# An antibody against the loops of a cupin protein

The surface this antibody covers is made mostly of loops. One displays a lysine, a proline and a tryptophan, another a pair of glycines, and a third an aspartate beside a leucine. They belong to the target, a quercetin dioxygenase-like cupin family protein from Methylococcales.

Target sequence: MLKIPTTGLITAALSTLFLAGPHTVFAEPKTGFNRTVLLEKKLELPSPSIDTKMIRVEFPPAFKTPWHTHEGPGPRYVVKGTLKVVEGGKTNTYSAGQVFWETGDLMSVENIGDNVAELIIFELAPTK

Starting antibody Fv: VH: QVQLQESGPGLVKPSQTLSLTCSFSGFIISDKKPDFGWIRQPSGKGLEWLAYISYQDYTEYNPSLKSRLTISKDTSKNQVSLKITSVTAADTAVYFCARMGGAYFLYWGQGTLVTVSS VL: DIQMTQSTSSLSASVGDRVTITCRASQRIRSNVAWYQQKPGKAVKLLIYYASNLQSGVPSRFSGSGSGTDYTLTISSLQQEDFATYFCQQIYKFPLTFGQGTKLEIK

Modelled complex:
Amino acid sequence: MLKIPTTGLITAALSTLFLAGPHTVFAEPKTGFNRTVLLEKKLELPSPSIDTKMIRVEFPPAFKTPWHTHEGPGPRYVVKGTLKVVEGGKTNTYSAGQVFWETGDLMSVENIGDNVAELIIFELAPTK
Amino acid sequence: QVQLQESGPGLVKPSQTLSLTCSFSGFIISDKKPDFGWIRQPSGKGLEWLAYISYQDYTEYNPSLKSRLTISKDTSKNQVSLKITSVTAADTAVYFCARMGGAYFLYWGQGTLVTVSS
Amino acid sequence: DIQMTQSTSSLSASVGDRVTITCRASQRIRSNVAWYQQKPGKAVKLLIYYASNLQSGVPSRFSGSGSGTDYTLTISSLQQEDFATYFCQQIYKFPLTFGQGTKLEIK
Repeated sequence: MLKIPTTGLITAALSTLFLAGPHTVFAEPKTGFNRTVLLEKKLELPSPSIDTKMIRVEFPPAFKTPWHTHEGPGPRYVVKGTLKVVEGGKTNTYSAGQVFWETGDLMSVENIGDNVAELIIFELAPTK
Repeated sequence: QVQLQESGPGLVKPSQTLSLTCSFSGFIISDKKPDFGWIRQPSGKGLEWLAYISYQDYTEYNPSLKSRLTISKDTSKNQVSLKITSVTAADTAVYFCARMGGAYFLYWGQGTLVTVSS
Repeated sequence: DIQMTQSTSSLSASVGDRVTITCRASQRIRSNVAWYQQKPGKAVKLLIYYASNLQSGVPSRFSGSGSGTDYTLTISSLQQEDFATYFCQQIYKFPLTFGQGTKLEIK
């Protein structure tokens, strides 16, 4: 899974991240080690036991999913490409490196980019 | 202006196959990548969802009729179709096609009456 | 499957009245509800989507509300053209299902 820690892999865009943020992430990492919270969500579990899945999805250019549900909510991470997501009357666009929350309700995803898009899904399904 | 128009046989004999076509104007399937559905309404009764087809031809059917239903799409003709096999008098209804705007039906046709009678 | 129940099949009202039509889902649907208007000889018209979003071109006297299992459509001051049959629909999961309809008639 992890071969070598990607310490310092993302070097440029984060150098000025927290000039005046609501909280301090770290005190001055010398080696480029950096920690950024991509998503924080309060979730009330419906059951003391849940099933979890991680799913990799690849979207051809211009592919639009049918309207569909998922067994459980959870975060989704865009590995590459640009995805338009419609859920709950809201339309949002997400690109590589971005995270969004899905509720599991009827939704649709469209690859609006010119190349294959890739999404990692983490489902938090209630045990029936 | 988006418009949908159902076309059907009017009268169908029991045990035959009912075929419906939905033609539309004001958009092109390849441009808008729409999803479609079919809904019916027996006289004096409520609305009953029948079928869904996605832009990518994924389908969903009302489970009470699933074995008898086929929804299809012809992008080159700008048309969506529905077939119902082995019809009975219970299939007498007004049939609507609709373009979806989400999981809901945004634009509806006027409806076409189909009567199943000997 | 999710059942949508409109307990009132027929409702009489006068022009200018405030009218409320209710719809109950057989389970929680997290505001995944649409409302439609049907008049004889006319295409069915979407009024409200996701419980409270007013569709473009729909008069502002129409509004939707509710949560969990209980949802309402409100017409704040009834007009002559509002006499019709109103349907709710859950848009939470397949199979998509409609309420039985509420016919709004002139008193």

Antibody residues are marked HC for the heavy chain and LC for the light chain, and unmarked residues belong to the target. Numbering runs sequentially along each chain. Every design is built from, and compared with, the best so far, called the incumbent. All structures and binding effects here come from computation, not measurement.

## The tryptophan loop and the aspartate loop

What happens with HC D35I/Y58H? HC D35 forms a salt bridge with K64 and both hydrogen-bonds to and rests against W67, while HC Y58 lies against P66.

The design comes out far behind in the prediction. It has no reliable pose, so its new contacts cannot be read. Isoleucine offers neither the charge nor the hydrogen bond of aspartate, a plausible cost, though the histidine may share the blame.

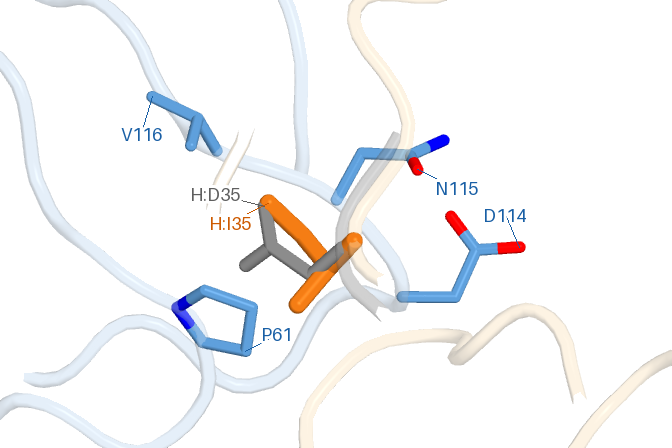
HC D35I near target P61, D114, N115 and V116, with the old binder laid onto the new pose, the old side chain gray, the new one orange and target residues blue. Throughout, dashed lines are the polar contacts of just the one model drawn; a bond that most other predictions lack is treated as absent in the text.

How does LC Y92T/K93R fare? In CDR-L3, LC Y92 leans on D105 and makes a backbone-to-backbone hydrogen bond with L106, while LC K93 only grazes T69 and L106.

The pair is predicted to be very helpful and becomes the incumbent. LC T92 keeps both of the tyrosine's contacts, and LC R93 stays as peripheral as the lysine. A compact threonine may fit more easily beside D105, but the contacts do not explain the gain.

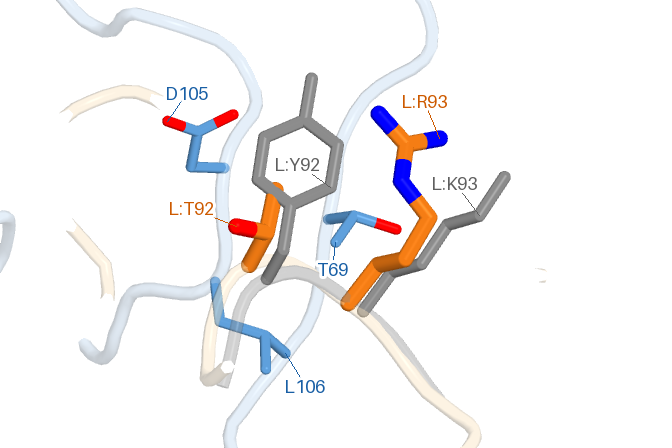
LC Y92T/K93R with target T69, D105 and L106.

## The heavy chain's second and third loops

What does HC S54Y/G102E do? HC S54 touches P66, and the backbone of HC G102 hydrogen-bonds to W67.

The prediction puts this design behind the incumbent. HC Y54 spreads across K64, T65 and P66 and bonds to the K64 backbone, while HC E102 trades the W67 bond for a salt bridge with K84. The pose shifts, adding some contacts but separating HC Q56 from F63, HC A103 from L106 and LC Y50 from G89. The two larger side chains may be pushing the antibody out of a better seat.

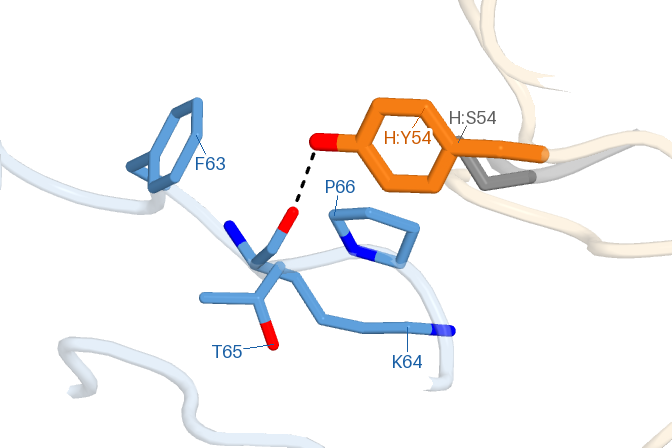
HC S54Y with target F63, K64, T65 and P66.

And HC Q56N/A103P? HC Q56 rests on F63, and HC A103 sits against W67 and L106.

This design comes out ahead in the prediction, and both substitutions are carried forward. The shorter HC N56 hydrogen-bonds to the K64 backbone, and HC P103 keeps the alanine's two partners. The gain comes despite the loss of the HC D35 salt bridge with K64 and the HC G102 bond to W67. Proline may stiffen CDR-H3 against this nonpolar patch, or the asparagine's bond may be responsible.

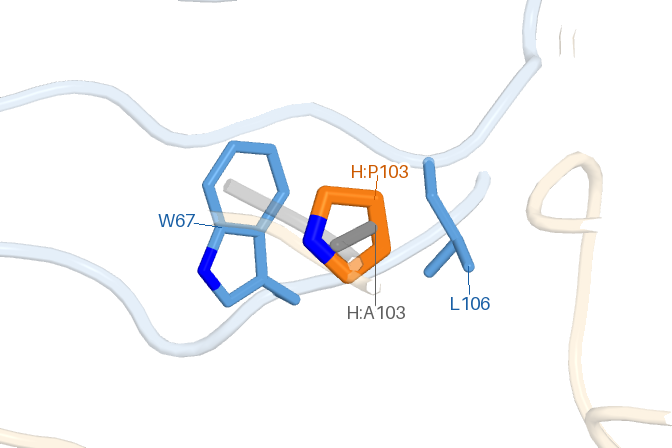
HC A103P with target W67 and L106.

## Around the glycine pair

What follows from HC G102S with LC Y50V? HC G102 now only brushes W67, while LC Y50 lies on G88 and G89.

The combination is predicted to be very harmful. HC S102 meets W67, LC V50 still reaches both glycines, and HC D35 gains a hydrogen bond to W67, so the contacts show no obvious loss. Glycines leave their backbone exposed, and a flat aromatic ring may cover it better than branched valine does. The serine could also strain its loop.

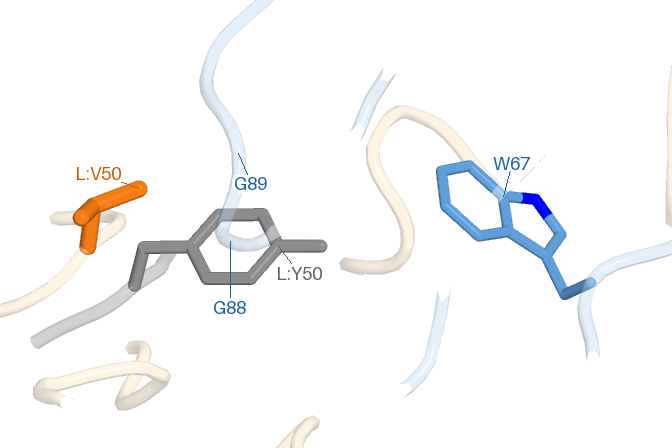
LC Y50V with target W67, G88 and G89.

Where does LC Y50D/T92R land? It replaces the same tyrosine over the glycines, along with the threonine that touches D105 and bonds to the L106 backbone.

It lands far behind in the prediction. LC R92 keeps the threonine's contacts and adds a salt bridge with D105, and HC D35 regains its bonds to K64 and W67. LC D50, however, hardly reaches G89 and K90. Extra charge pairs apparently cannot make up for uncovering the glycines, although bulk at LC 92 may carry its own cost.

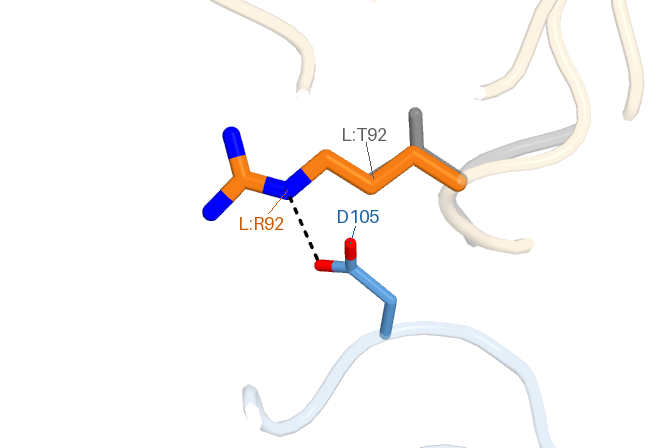
LC T92R with target D105.

What about HC G102E with LC R93K? Both old residues make only glancing contact, the glycine with W67 and the arginine with T69 and L106.

Together the substitutions are predicted to be harmful. HC E102 pairs with K84 and touches V86, while LC K93 remains at the margin. HC D35 recovers its polar contacts, but HC Y52 leaves P66, HC P103 leaves W67 and HC K33 loses its bond to A62. Reaching for K84 may draw the heavy chain off its central packing.

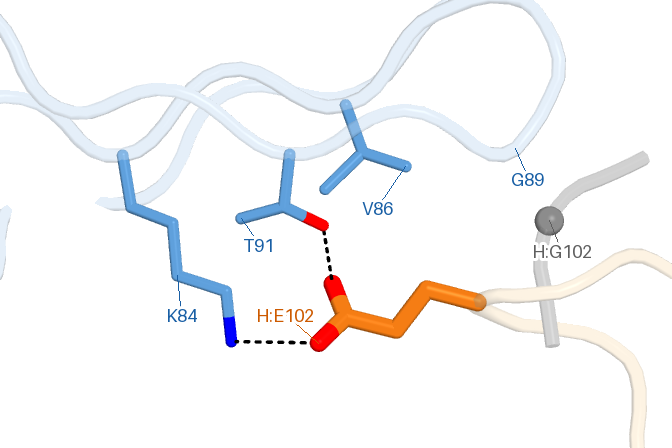
HC G102E with target K84, V86, G89 and T91, the old binder laid onto the new pose.

How does the interface respond to HC K33I with LC Y50L? HC K33 forms a salt bridge with E110, bonds to the A62 backbone, and both touches K64 and bonds to it through its own backbone. LC Y50 covers the glycine pair.

The design falls far behind in the prediction. HC I33 makes no lasting contact, and LC L50 reaches only G88. HC Y55 takes over the K64 backbone bond from HC N56, and HC P103 loses L106. Stripping out the lysine's polar network probably hurts, but its effect cannot be separated from that of losing the tyrosine.

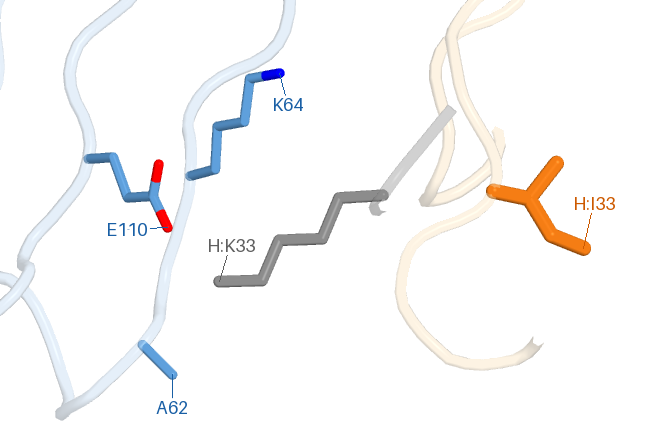
HC K33I with target A62, K64 and E110.

What if LC Y50L is paired with HC S54T? The serine sits against P66, and the tyrosine against G88 and G89.

This pairing is predicted to be very harmful, and no dependable pose emerges. Threonine's extra methyl group might crowd P66, though the leucine shared with the previous design also casts suspicion on LC 50.

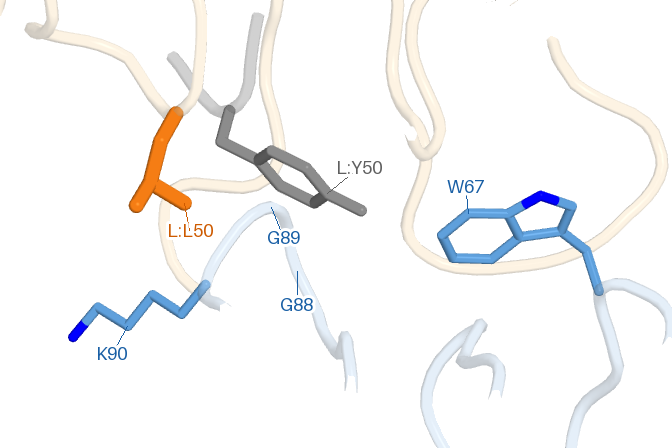
LC Y50L with target W67, G88, G89 and K90.

How do HC G102V and LC Y50N perform together? The glycine skims W67, and the tyrosine spans G88 and G89.

The prediction leaves them far behind the incumbent. HC V102 touches V86, LC N50 rests on G88 and bonds to its backbone, and neighboring LC Y49 picks up G89. A hydrogen bond seems a poor substitute for the broad ring, though valine may also be awkward in CDR-H3.

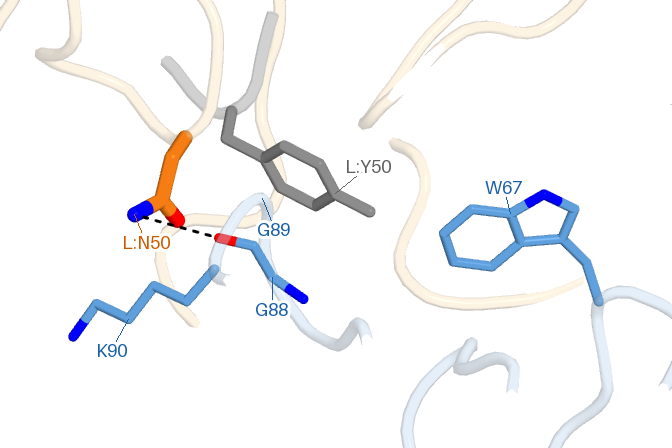
LC Y50N with target W67, G88, G89 and K90.

## The proline contact and the flanks

What is the effect of HC Y58R/G102A? HC Y58 lies against P66, and HC G102 makes slight contact with W67.

The predicted effect is very harmful. HC R58 still meets P66, and both HC A102 and LC F94 gain contact with W67, so the contacts leave the result unexplained. Aromatic rings stack well on proline, which arginine may imitate poorly, and even a methyl group may restrict a loop shape that glycine allows.

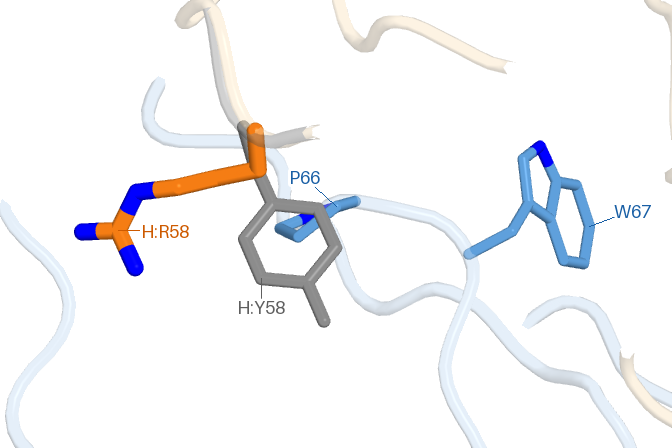
HC Y58R with target P66 and W67.

What comes of HC Y55W with LC R30S? HC Y55 has no consistent partner, whereas LC R30 touches T103 and forms a salt bridge with D105.

The pair is predicted to be harmless, coming out about level, and the incumbent stays. HC W55 settles on F63 and K64 and takes the K64 backbone bond that HC N56 loses. LC S30 scarcely reaches D105. A gain on one flank may cancel a loss on the other, or neither may matter much.

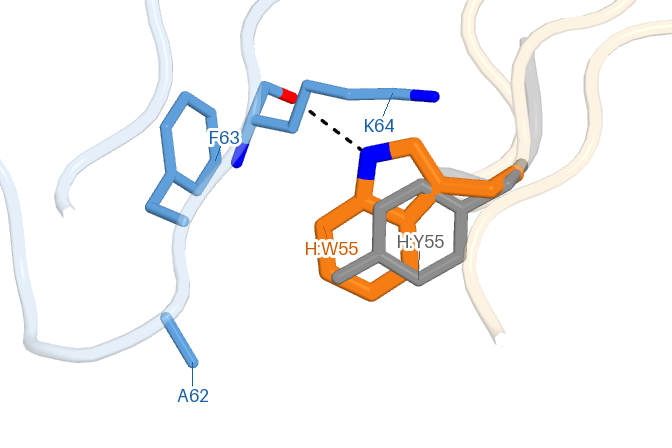
HC Y55W with target A62, F63 and K64.

How does HC N56W with LC R30L compare? The asparagine bonds to the K64 backbone, and the arginine engages T103 and D105.

This design comes out behind in the prediction. HC W56 keeps the backbone bond and adds contact with F63, while LC L30 holds on to T103 without the salt bridge. The previous design loses that bridge too and stays level, so the difference may lie in where the tryptophan sits, or in putting a greasy leucine near an aspartate.

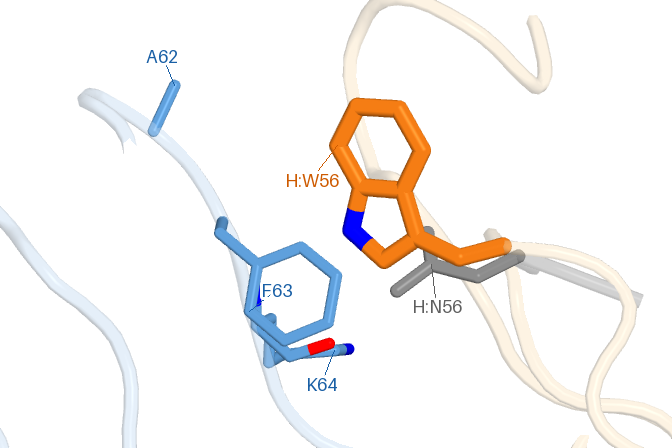
HC N56W with target A62, F63 and K64.

What does HC I28S/G102E bring? HC I28 has no stable contact with the target, and HC G102 just grazes W67.

It is predicted to be harmful. HC S28 stays out of contact, while HC E102 again finds K84 and V86. A few contacts appear elsewhere, but HC Y52 loses P66 and HC P103 loses both W67 and L106. All three designs with this glutamate give up some central packing, which suggests that its salt bridge costs more than it returns.

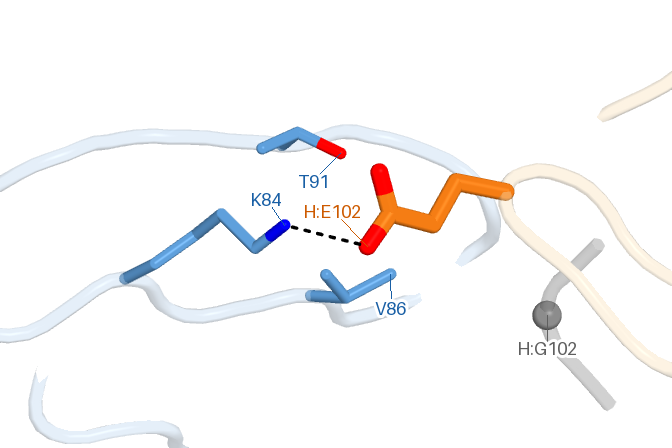
HC G102E with target K84, V86 and T91, the old binder laid onto the new pose.

## The interface as a whole

The best design carries HC Q56N/A103P and LC Y92T/K93R, and it comes out far ahead of the start in the prediction, with a confidently modelled interface.

Its sequence: VH: QVQLQESGPGLVKPSQTLSLTCSFSGFIISDKKPDFGWIRQPSGKGLEWLAYISYNDYTEYNPSLKSRLTISKDTSKNQVSLKITSVTAADTAVYFCARMGGPYFLYWGQGTLVTVSS VL: DIQMTQSTSSLSASVGDRVTITCRASQRIRSNVAWYQQKPGKAVKLLIYYASNLQSGVPSRFSGSGSGTDYTLTISSLQQEDFATYFCQQITRFPLTFGQGTKLEIK

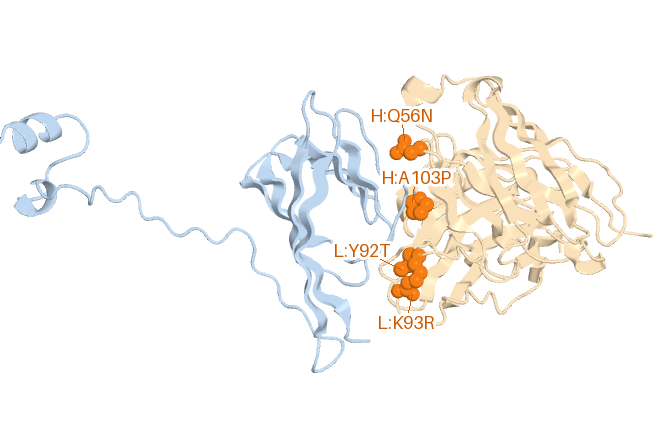
The final complex, with the target pale blue, the binder pale orange and side chains that differ from the start as orange spheres.

The predictions favor a binder that covers P66, W67 and L106 closely, using aromatics at HC Y52, HC Y58 and LC F94 and compact residues at HC S54 and HC P103. Polar contacts surround that core. HC K33 pairs with E110, HC N56 bonds to the K64 backbone, LC R30 and LC N32 engage D105, and a small LC T92 bonds backbone to backbone with L106.

Because the substitutions come in pairs, advice on any one position is an inference. The most consistent patterns favor tyrosine at LC 50 over the target's glycines, and glycine at HC 102. The predictions also disfavor designs that put isoleucine in place of the charges at HC 33 or HC 35, replace the tyrosine at HC 58, or gain a salt bridge at the expense of existing packing.